# Side-chain changes in a minibinder against a DUF4258 protein

The target is a DUF4258 domain-containing protein from the Bacteroidota/Chlorobiota group.

Target sequence: MYNRILYKDHGEAKRREEELSTDEVRAILETGLILRRYPEDTPFPSSLVLGWMDEPARLGTYEKGRPIHIVTADDDEKETTWIITVYEPDPDEWIDQFRWRSRWTSKENTWRE

Starting minibinder, 90 residues: SKKKKLRKEFDKSLKKAKALLKKIKASGKGPTFEQMKELRKLQRRQAEIVEELGDEELLEKAMDIFFDANEFLAEEYGSAVGKDIEKYYR

Predicted starting complex, target first:
């Protein structure tokens, strides 16, 4: 993850929709938990990061505050991290403190077909 | 020329990836294993051609489809679900 962080239109819109400043997004990336890495993603490797804002969540109430997921893509050549999207994870879709997707089970995963 | 052939191949791969993503979005479901495998194959070939030609304009086009796919997959199905499909088919 690089110090230079850039947004395309969708990532910027999602950040604003979630009412997070660019400094708050940076803080989550610097202190958050990397849940998944996708080193084979092209043109850029991507990651899913979980962090917590010290504020009330919008989709529930949790001891640690408001959970935030950030999906990133790293351009190693330009030393730049792109923000793909930002969202508050849905407690119906994510379990284990938003670290694991509940739809991993074959009952809801269309990929098993 | 070789460069011209590779650019035509890139354009064809890009067109296929866009059509595949449109089909995935229209299904109302996540991508199938075969669809995801094909999308990865197309994106990998695009990246290979970009690297060989050193063409920034082609890189921007490959980035556009990459961002479009990852935005959709992350928000609707979680990037973890789409990237982990091999766990369910191996």
């Amino acid at each position: 993850m690089y110090n230079r962080i850039l947004y395309k239109d969708h990532g910027e819109a999602k950040r604003r929709e979630e009412e997070l400043s660019t400094d708050e997004v940076r803080a989550i990336l610097e202190t958050g938990l990397i849940l998944r890495r996708y080193p084979e993603d092209t043109p850029f490797p991507s990651s899913l990061v979980l962090g917590w804002m010290d504020e009330p969540a919008r989709l529930g109430t949790y001891e640690k505050g408001r959970p935030i997921h950030i999906v990133t893509a790293d351009d190693d050549e330009k030393e730049t991290t792109w923000i793909i999207t930002v969202y508050e994870p849905d407690p119906d879709e994510w379990i284990d403190q938003f670290r694991w997707r509940s739809r991993w089970t074959s009952k809801e995963n269309t990929w098993r077909e | 020329s070789k460069k011209k052939k590779l650019r035509k191949e890139f354009d064809k791969s890009l067109k296929k990836a866009k059509a595949l993503l449109k089909k995935i979005k229209a299904s109302g479901k996540g991508p199938t294993f075969e669809q995801m495998k094909e999308l990865r194959k197309l994106q990998r070939r695009q990246a290979e051609i970009v690297e060989e030609l050193g063409d920034e304009e082609l890189l921007e086009k490959a980035m556009d489809i990459f961002f479009d796919a990852n935005e959709f997959l992350a928000e609707e199905y979680g990037s973890a679900v789409g990237k982990d499909i091999e766990k369910y088919y191996r």

The binder's third helix lies across a largely hydrophobic patch formed by the target's Pro43, Phe44, Ala73, Trp82 and Ile84, and continues toward its His10 and Thr85. The following binder loop meets target Arg36, Tyr38 and Asp41, and the fourth helix reaches target Trp111.

All structures and binding effects here come from computation rather than measurement. Each variant is made from, and compared with, the best design so far, called the incumbent.

## Met63 to Val

Q: What happens when binder Met63, in the third helix, becomes Val?

A: The change is predicted to be tolerated, without displacing the incumbent. Met rests against target Phe44 and Trp82, while the shorter Val reaches only Phe44. The binder shifts, and its Glu56 and Phe67 lose contact with target Lys78 and Ile84, respectively. The contacts do not explain why this costs so little.

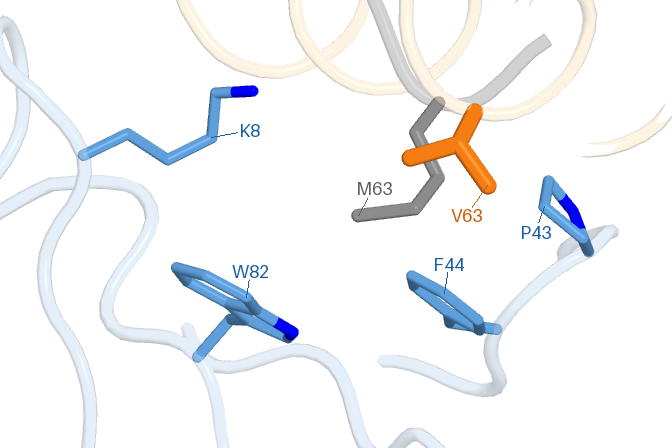
Met63 to Val, with the old side chain gray, the new one orange, and target Lys8, Pro43, Phe44 and Trp82 blue. In every panel, a dashed line is a polar contact in that particular model; only those that persist from model to model count as bonds in the text.

## Gln43 to Phe

Q: How does Phe fare in place of Gln43 in the binder's second helix?

A: Predicted affinity is lower, so Gln stays. Gln43 makes a backbone hydrogen bond with target Thr42, whereas the variant cannot be placed reliably on the target. A bulky, nonpolar ring may suit this polar contact poorly.

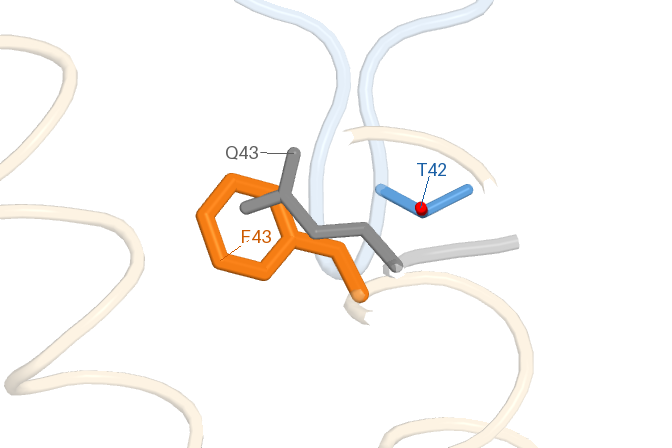
Gln43 to Phe beside target Thr42.

## Gly78 to Arg

Q: What if Gly78, in the loop after the binder's third helix, becomes Arg?

A: This is predicted to be severely damaging, and Gly is kept. Gly only grazes target Trp94 and Arg101, and with Arg no dependable binding arrangement emerges. A long, positive side chain could crowd the site, repel Arg101 or restrict the loop's shape.

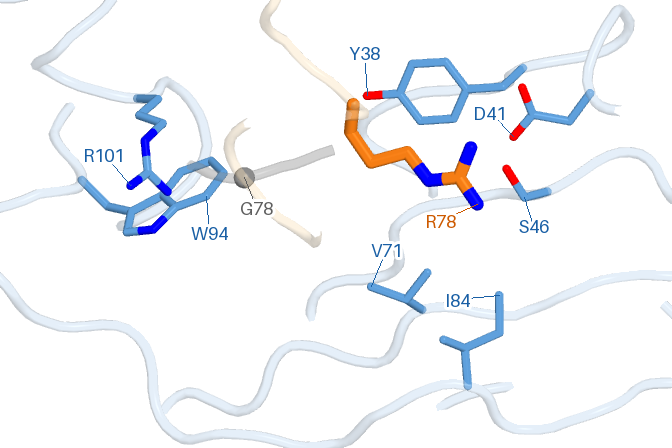
Gly78 to Arg, laid onto the incumbent's pose, near target Tyr38, Asp41, Trp94 and Arg101.

## Ala74 to Thr

Q: What comes of changing Ala74 to Thr in the binder's third helix?

A: The variant has lower predicted affinity and is set aside. Ala lightly brushes target Val71, Thr85 and Tyr87, and Thr leaves the binder's placement uncertain. There may be too little room against these strands for a branched side chain, and Thr also favors helices less.

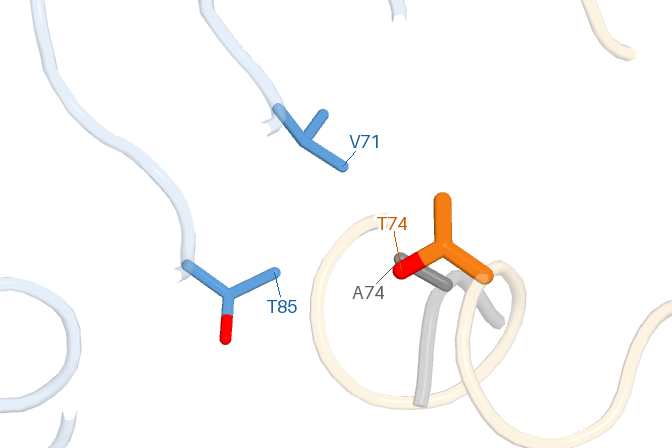
Ala74 to Thr opposite target Val71 and Thr85.

## Pro31 to Tyr

Q: How does the binder respond when its loop residue Pro31 becomes Tyr?

A: The change is predicted to be damaging, so Pro remains. Pro skims target Thr110 and Trp111, but the Tyr variant gives no trustworthy complex. The large ring may be hard to accommodate here.

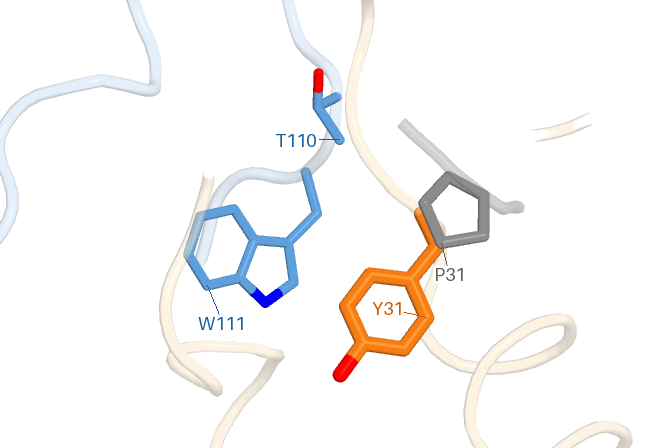
Pro31 to Tyr near target Thr110 and Trp111.

## Phe66 to Tyr

Q: What does a hydroxyl do when Phe66, in the binder's third helix, becomes Tyr?

A: Predicted affinity is far lower, and the incumbent stands. Phe nestles among target Asp41, Thr42, Pro43, Phe44, Ala73 and Ile84. With Tyr the binding mode is unresolved, which suggests a pocket too snug or too nonpolar for the hydroxyl.

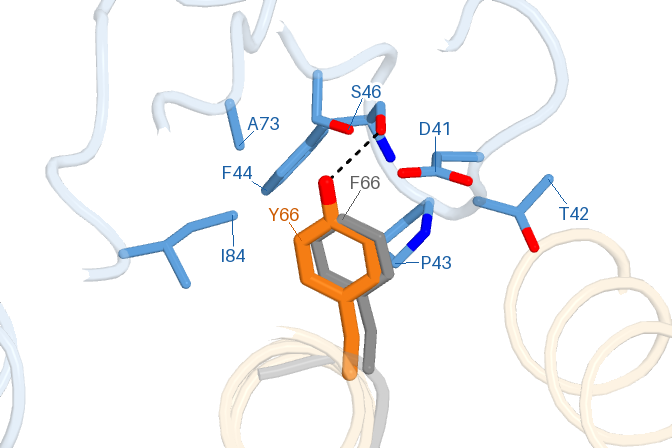
Phe66 to Tyr among target residues including Pro43, Phe44, Ala73 and Ile84.

## Glu71 to Lys

Q: What follows from reversing a charge in the binder's third helix, Glu71 to Lys?

A: The reversal is predicted to be damaging and is dropped. Glu lies against target His10 and Ile84, while the Lys variant has no reliable placement. Lys is also long, and its charge may be unwelcome near target His10 and Lys14.

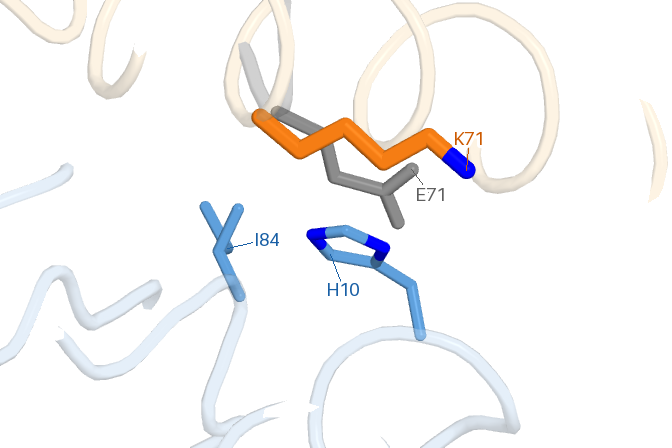
Glu71 to Lys beside target His10 and Ile84.

## Thr32 to Phe

Q: Does it matter if the binder's loop residue Thr32 becomes Phe?

A: Predicted affinity is about the same, and Thr is retained. Thr is only just in reach of target Trp111, and Phe finds no lasting partner. The binder shifts, with its Glu71 leaving target Ile84 and its Glu75 losing both Lys14 contact and the hydrogen bond to Thr85, at little apparent cost.

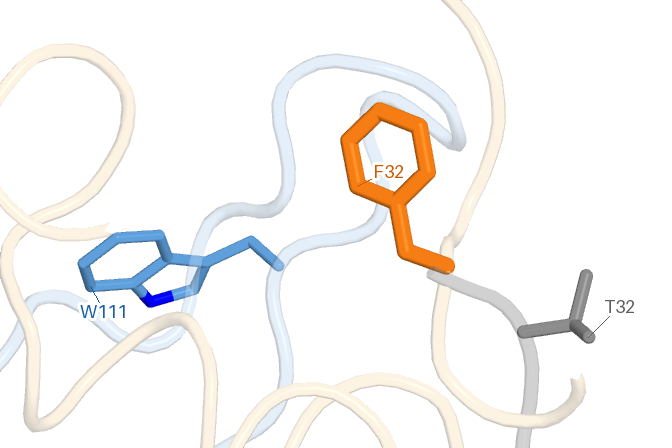
Thr32 to Phe near target Trp111.

## Pro31 to Asp

Q: How does Asp compare with Pro31 in the same binder loop?

A: Asp is predicted to be tolerated, though it is not adopted. Pro's faint contact with target Thr110 and Trp111 gives way to no consistent contact. In the shifted complex, binder Glu71 leaves target Ile84, and binder Ala80 loses its backbone hydrogen bond to target Tyr38. Proline itself seems dispensable, pointing to bulk as the trouble with Tyr.

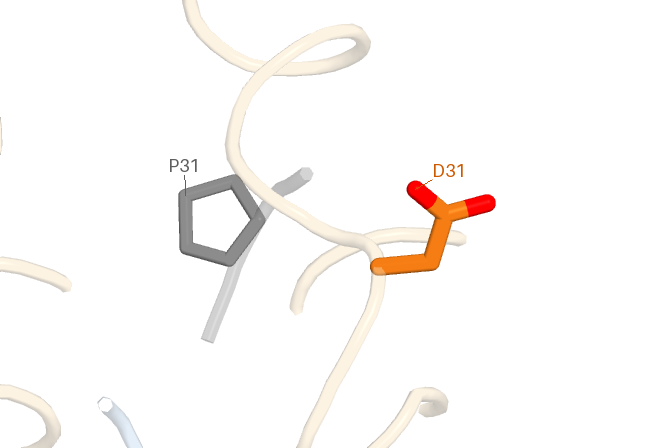
Pro31 to Asp, with the old binder laid onto the new pose and no target residue close enough to draw.

## Asp84 to Ile

Q: What is the effect of Asp84 to Ile, just before the binder's fourth helix?

A: It lowers predicted affinity, so Asp stays. Asp forms a salt bridge with target Arg36, which Ile cannot do, and the variant's position on the target is uncertain. The lost charge or a hydrophobic group in a polar loop could be responsible.

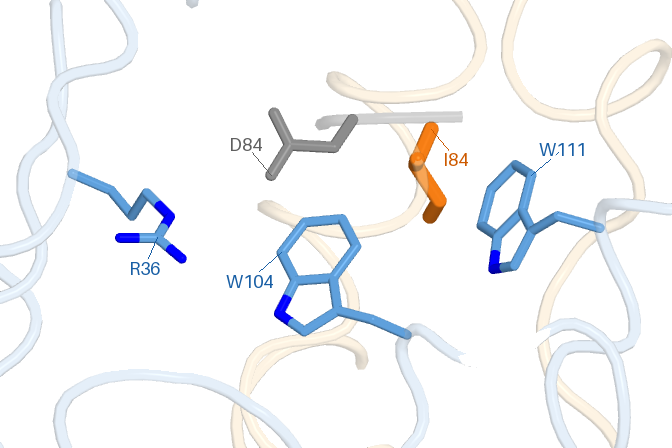
Asp84 to Ile, laid onto the incumbent's pose, with target Arg36, Trp104 and Trp111.

## Phe66 to Arg

Q: What if binder Phe66 becomes Arg?

A: Arg is predicted to be highly damaging, and Phe is kept. The ring's fit between the target's Asp41–Phe44 loop, Ala73 and Ile84 is replaced by no credible arrangement. As with Tyr, burying a polar group here appears costly, even with Asp41 nearby.

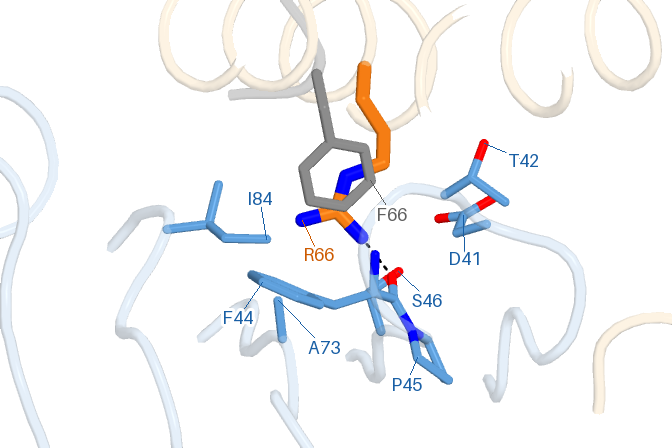
Phe66 to Arg among target residues including Asp41, Phe44, Ala73 and Ile84.

## Glu71 to Ala

Q: What happens when binder Glu71 is shortened to Ala?

A: Predicted affinity is far higher, and this variant becomes the incumbent. Where Glu leaned on target His10 and Ile84, Ala sits against Thr85. Binder Glu60 gains a salt bridge with target Lys8, and binder Ala80 trades its backbone hydrogen bond to target Tyr38 for packing. A small, helix-favoring residue plausibly lets the helix seat better without burying a charge.

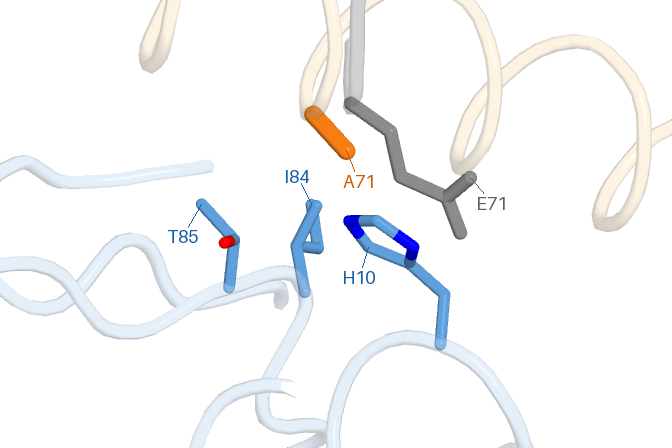
Glu71 to Ala with target His10, Ile84 and Thr85.

## Ala71 to Leu

Q: How does Leu fare in place of the binder's new Ala71?

A: It is predicted to be very damaging, so Ala is carried forward. Ala fits against target Thr85, but Leu yields no well-defined complex. Since Ala also outranks Glu and Lys, small size probably matters more here than hydrophobicity.

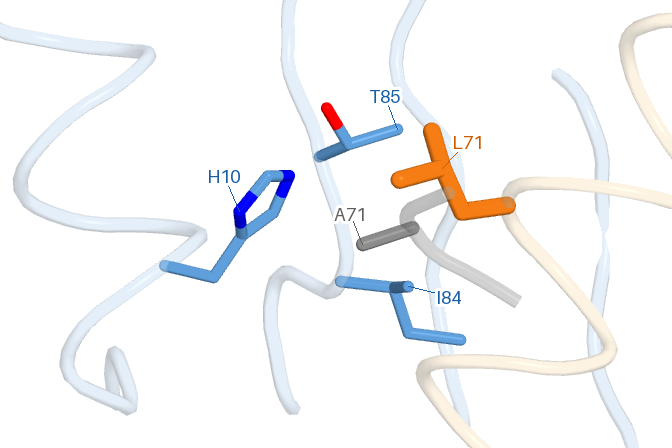
Ala71 to Leu with target His10, Ile84 and Thr85.

## Leu59 to Tyr

Q: What results from Leu59 to Tyr, early in the binder's third helix?

A: Much lower predicted affinity rules the change out. Leu touches target Pro43, whereas Tyr meets Phe44 and hydrogen-bonds to Asp75. The binder shifts, its Phe67 exchanges target Ile84 for Phe44, and its Asp84 loses the salt bridge to target Arg36. The larger ring may gain its contacts at the expense of the wider fit.

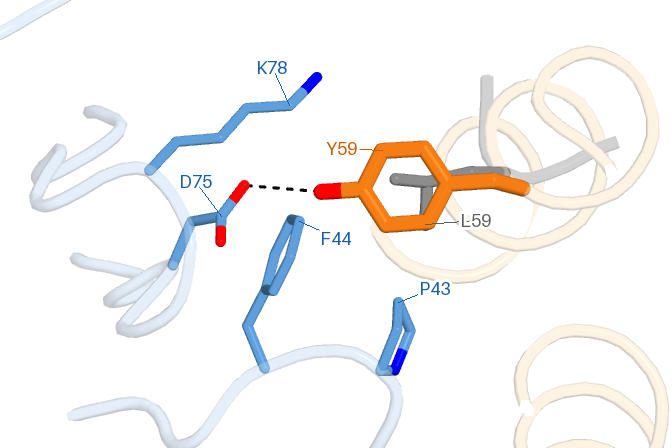
Leu59 to Tyr near target Pro43, Phe44, Asp75 and Lys78.

## Lys83 to Ser

Q: What if Lys83, in the loop before the binder's fourth helix, becomes Ser?

A: Ser is predicted to be tolerated, leaving the incumbent in place. Both residues touch target Tyr38, but Ser gives up the salt bridge to Asp41, and binder Asp84 parts from target Arg36. Gains elsewhere may compensate: binder Arg44 pairs with target Glu40, binder Glu75 reaches target Tyr87, and binder Glu76 makes a backbone hydrogen bond with target Arg101.

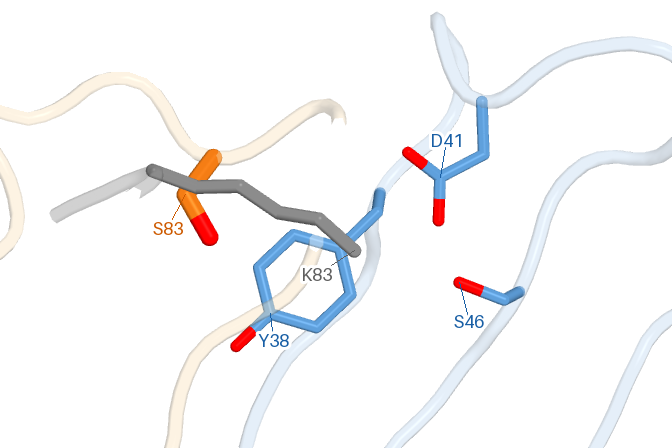
Lys83 to Ser beside target Tyr38, Asp41 and Ser46.

## Tyr77 to Arg

Q: How does Tyr77 to Arg, at the end of the binder's third helix, turn out?

A: The change is predicted to be strongly damaging and is discarded. Tyr77 has a backbone hydrogen bond with target Arg101, while Arg lies against Tyr38 and forms a salt bridge with Asp41. The binder moves, and although its Ala71 reaches target His10, its Glu75 loses target Lys14 and Thr85. That disruption may outweigh the new bridge.

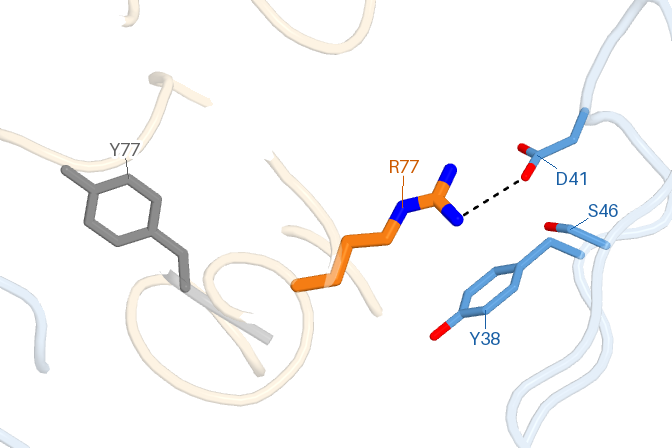
Tyr77 to Arg, with the old binder laid onto the new pose, near target Tyr38, Asp41 and Ser46.

## Lys83 to Glu

Q: What does the charge reversal Lys83 to Glu do in the binder's loop?

A: It is predicted to be advantageous and is kept. Glu loses Lys's salt bridge to target Asp41 but stays against Tyr38 and adds a hydrogen bond to it. Binder Asn70 now hydrogen-bonds to target Asp41. As with Ser, binder Glu75 and Glu76 gain target Tyr87 and Arg101, respectively, and binder Asp84 loses Arg36. The hydrogen bonds to Tyr38 and Asp41, which Ser did not bring, may therefore explain the difference.

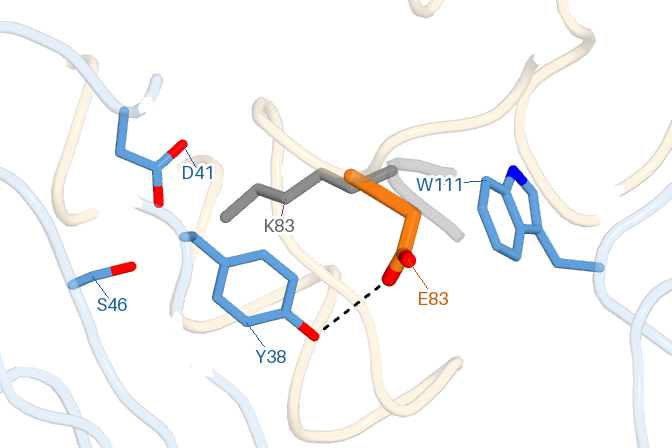
Lys83 to Glu with target Tyr38, Asp41, Ser46 and Trp111.

## What this target wants from a binder

The best design combines Glu71 to Ala with Lys83 to Glu. Its interface is modelled with confidence, and its predicted affinity is far higher than the starting design's.

Final sequence: SKKKKLRKEFDKSLKKAKALLKKIKASGKGPTFEQMKELRKLQRRQAEIVEELGDEELLEKAMDIFFDANAFLAEEYGSAVGEDIEKYYR

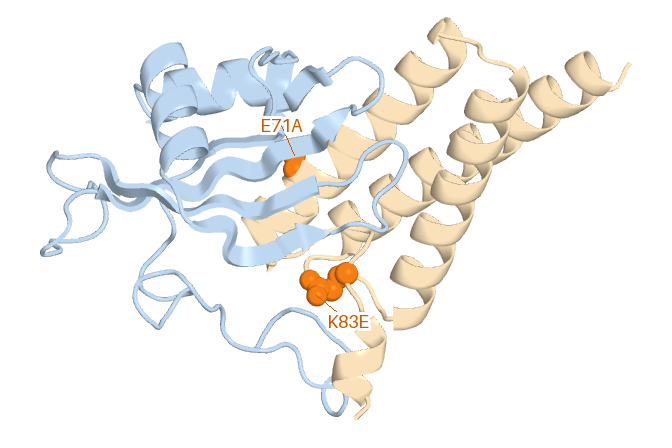
The final complex, with the target pale blue, the binder pale orange, and binder Ala71 and Glu83 side chains as orange spheres.

The predictions favor a helix that presents Leu59, Met63, Phe66 and Phe67 to the target's hydrophobic patch. Binder position 66 prefers Phe to more polar replacements, and 59 prefers Leu to Tyr, while 63 also accepts Val. Further along, small residues are favored at binder Ala71, Ala74 and Gly78.

Polar contacts surround this core. Binder Glu60 and Asp64 pair with target Lys8, binder Glu75 hydrogen-bonds to target His10 and Thr85, and binder position 83 does best with Glu bonding to target Tyr38.

The predictions disfavor enlarging the small residues, replacing binder Gln43 or Asp84 with bulky hydrophobic groups, and placing Tyr at 31. They also warn against new polar contacts that come with a shift of the whole binder, as with Tyr at 59 and Arg at 77.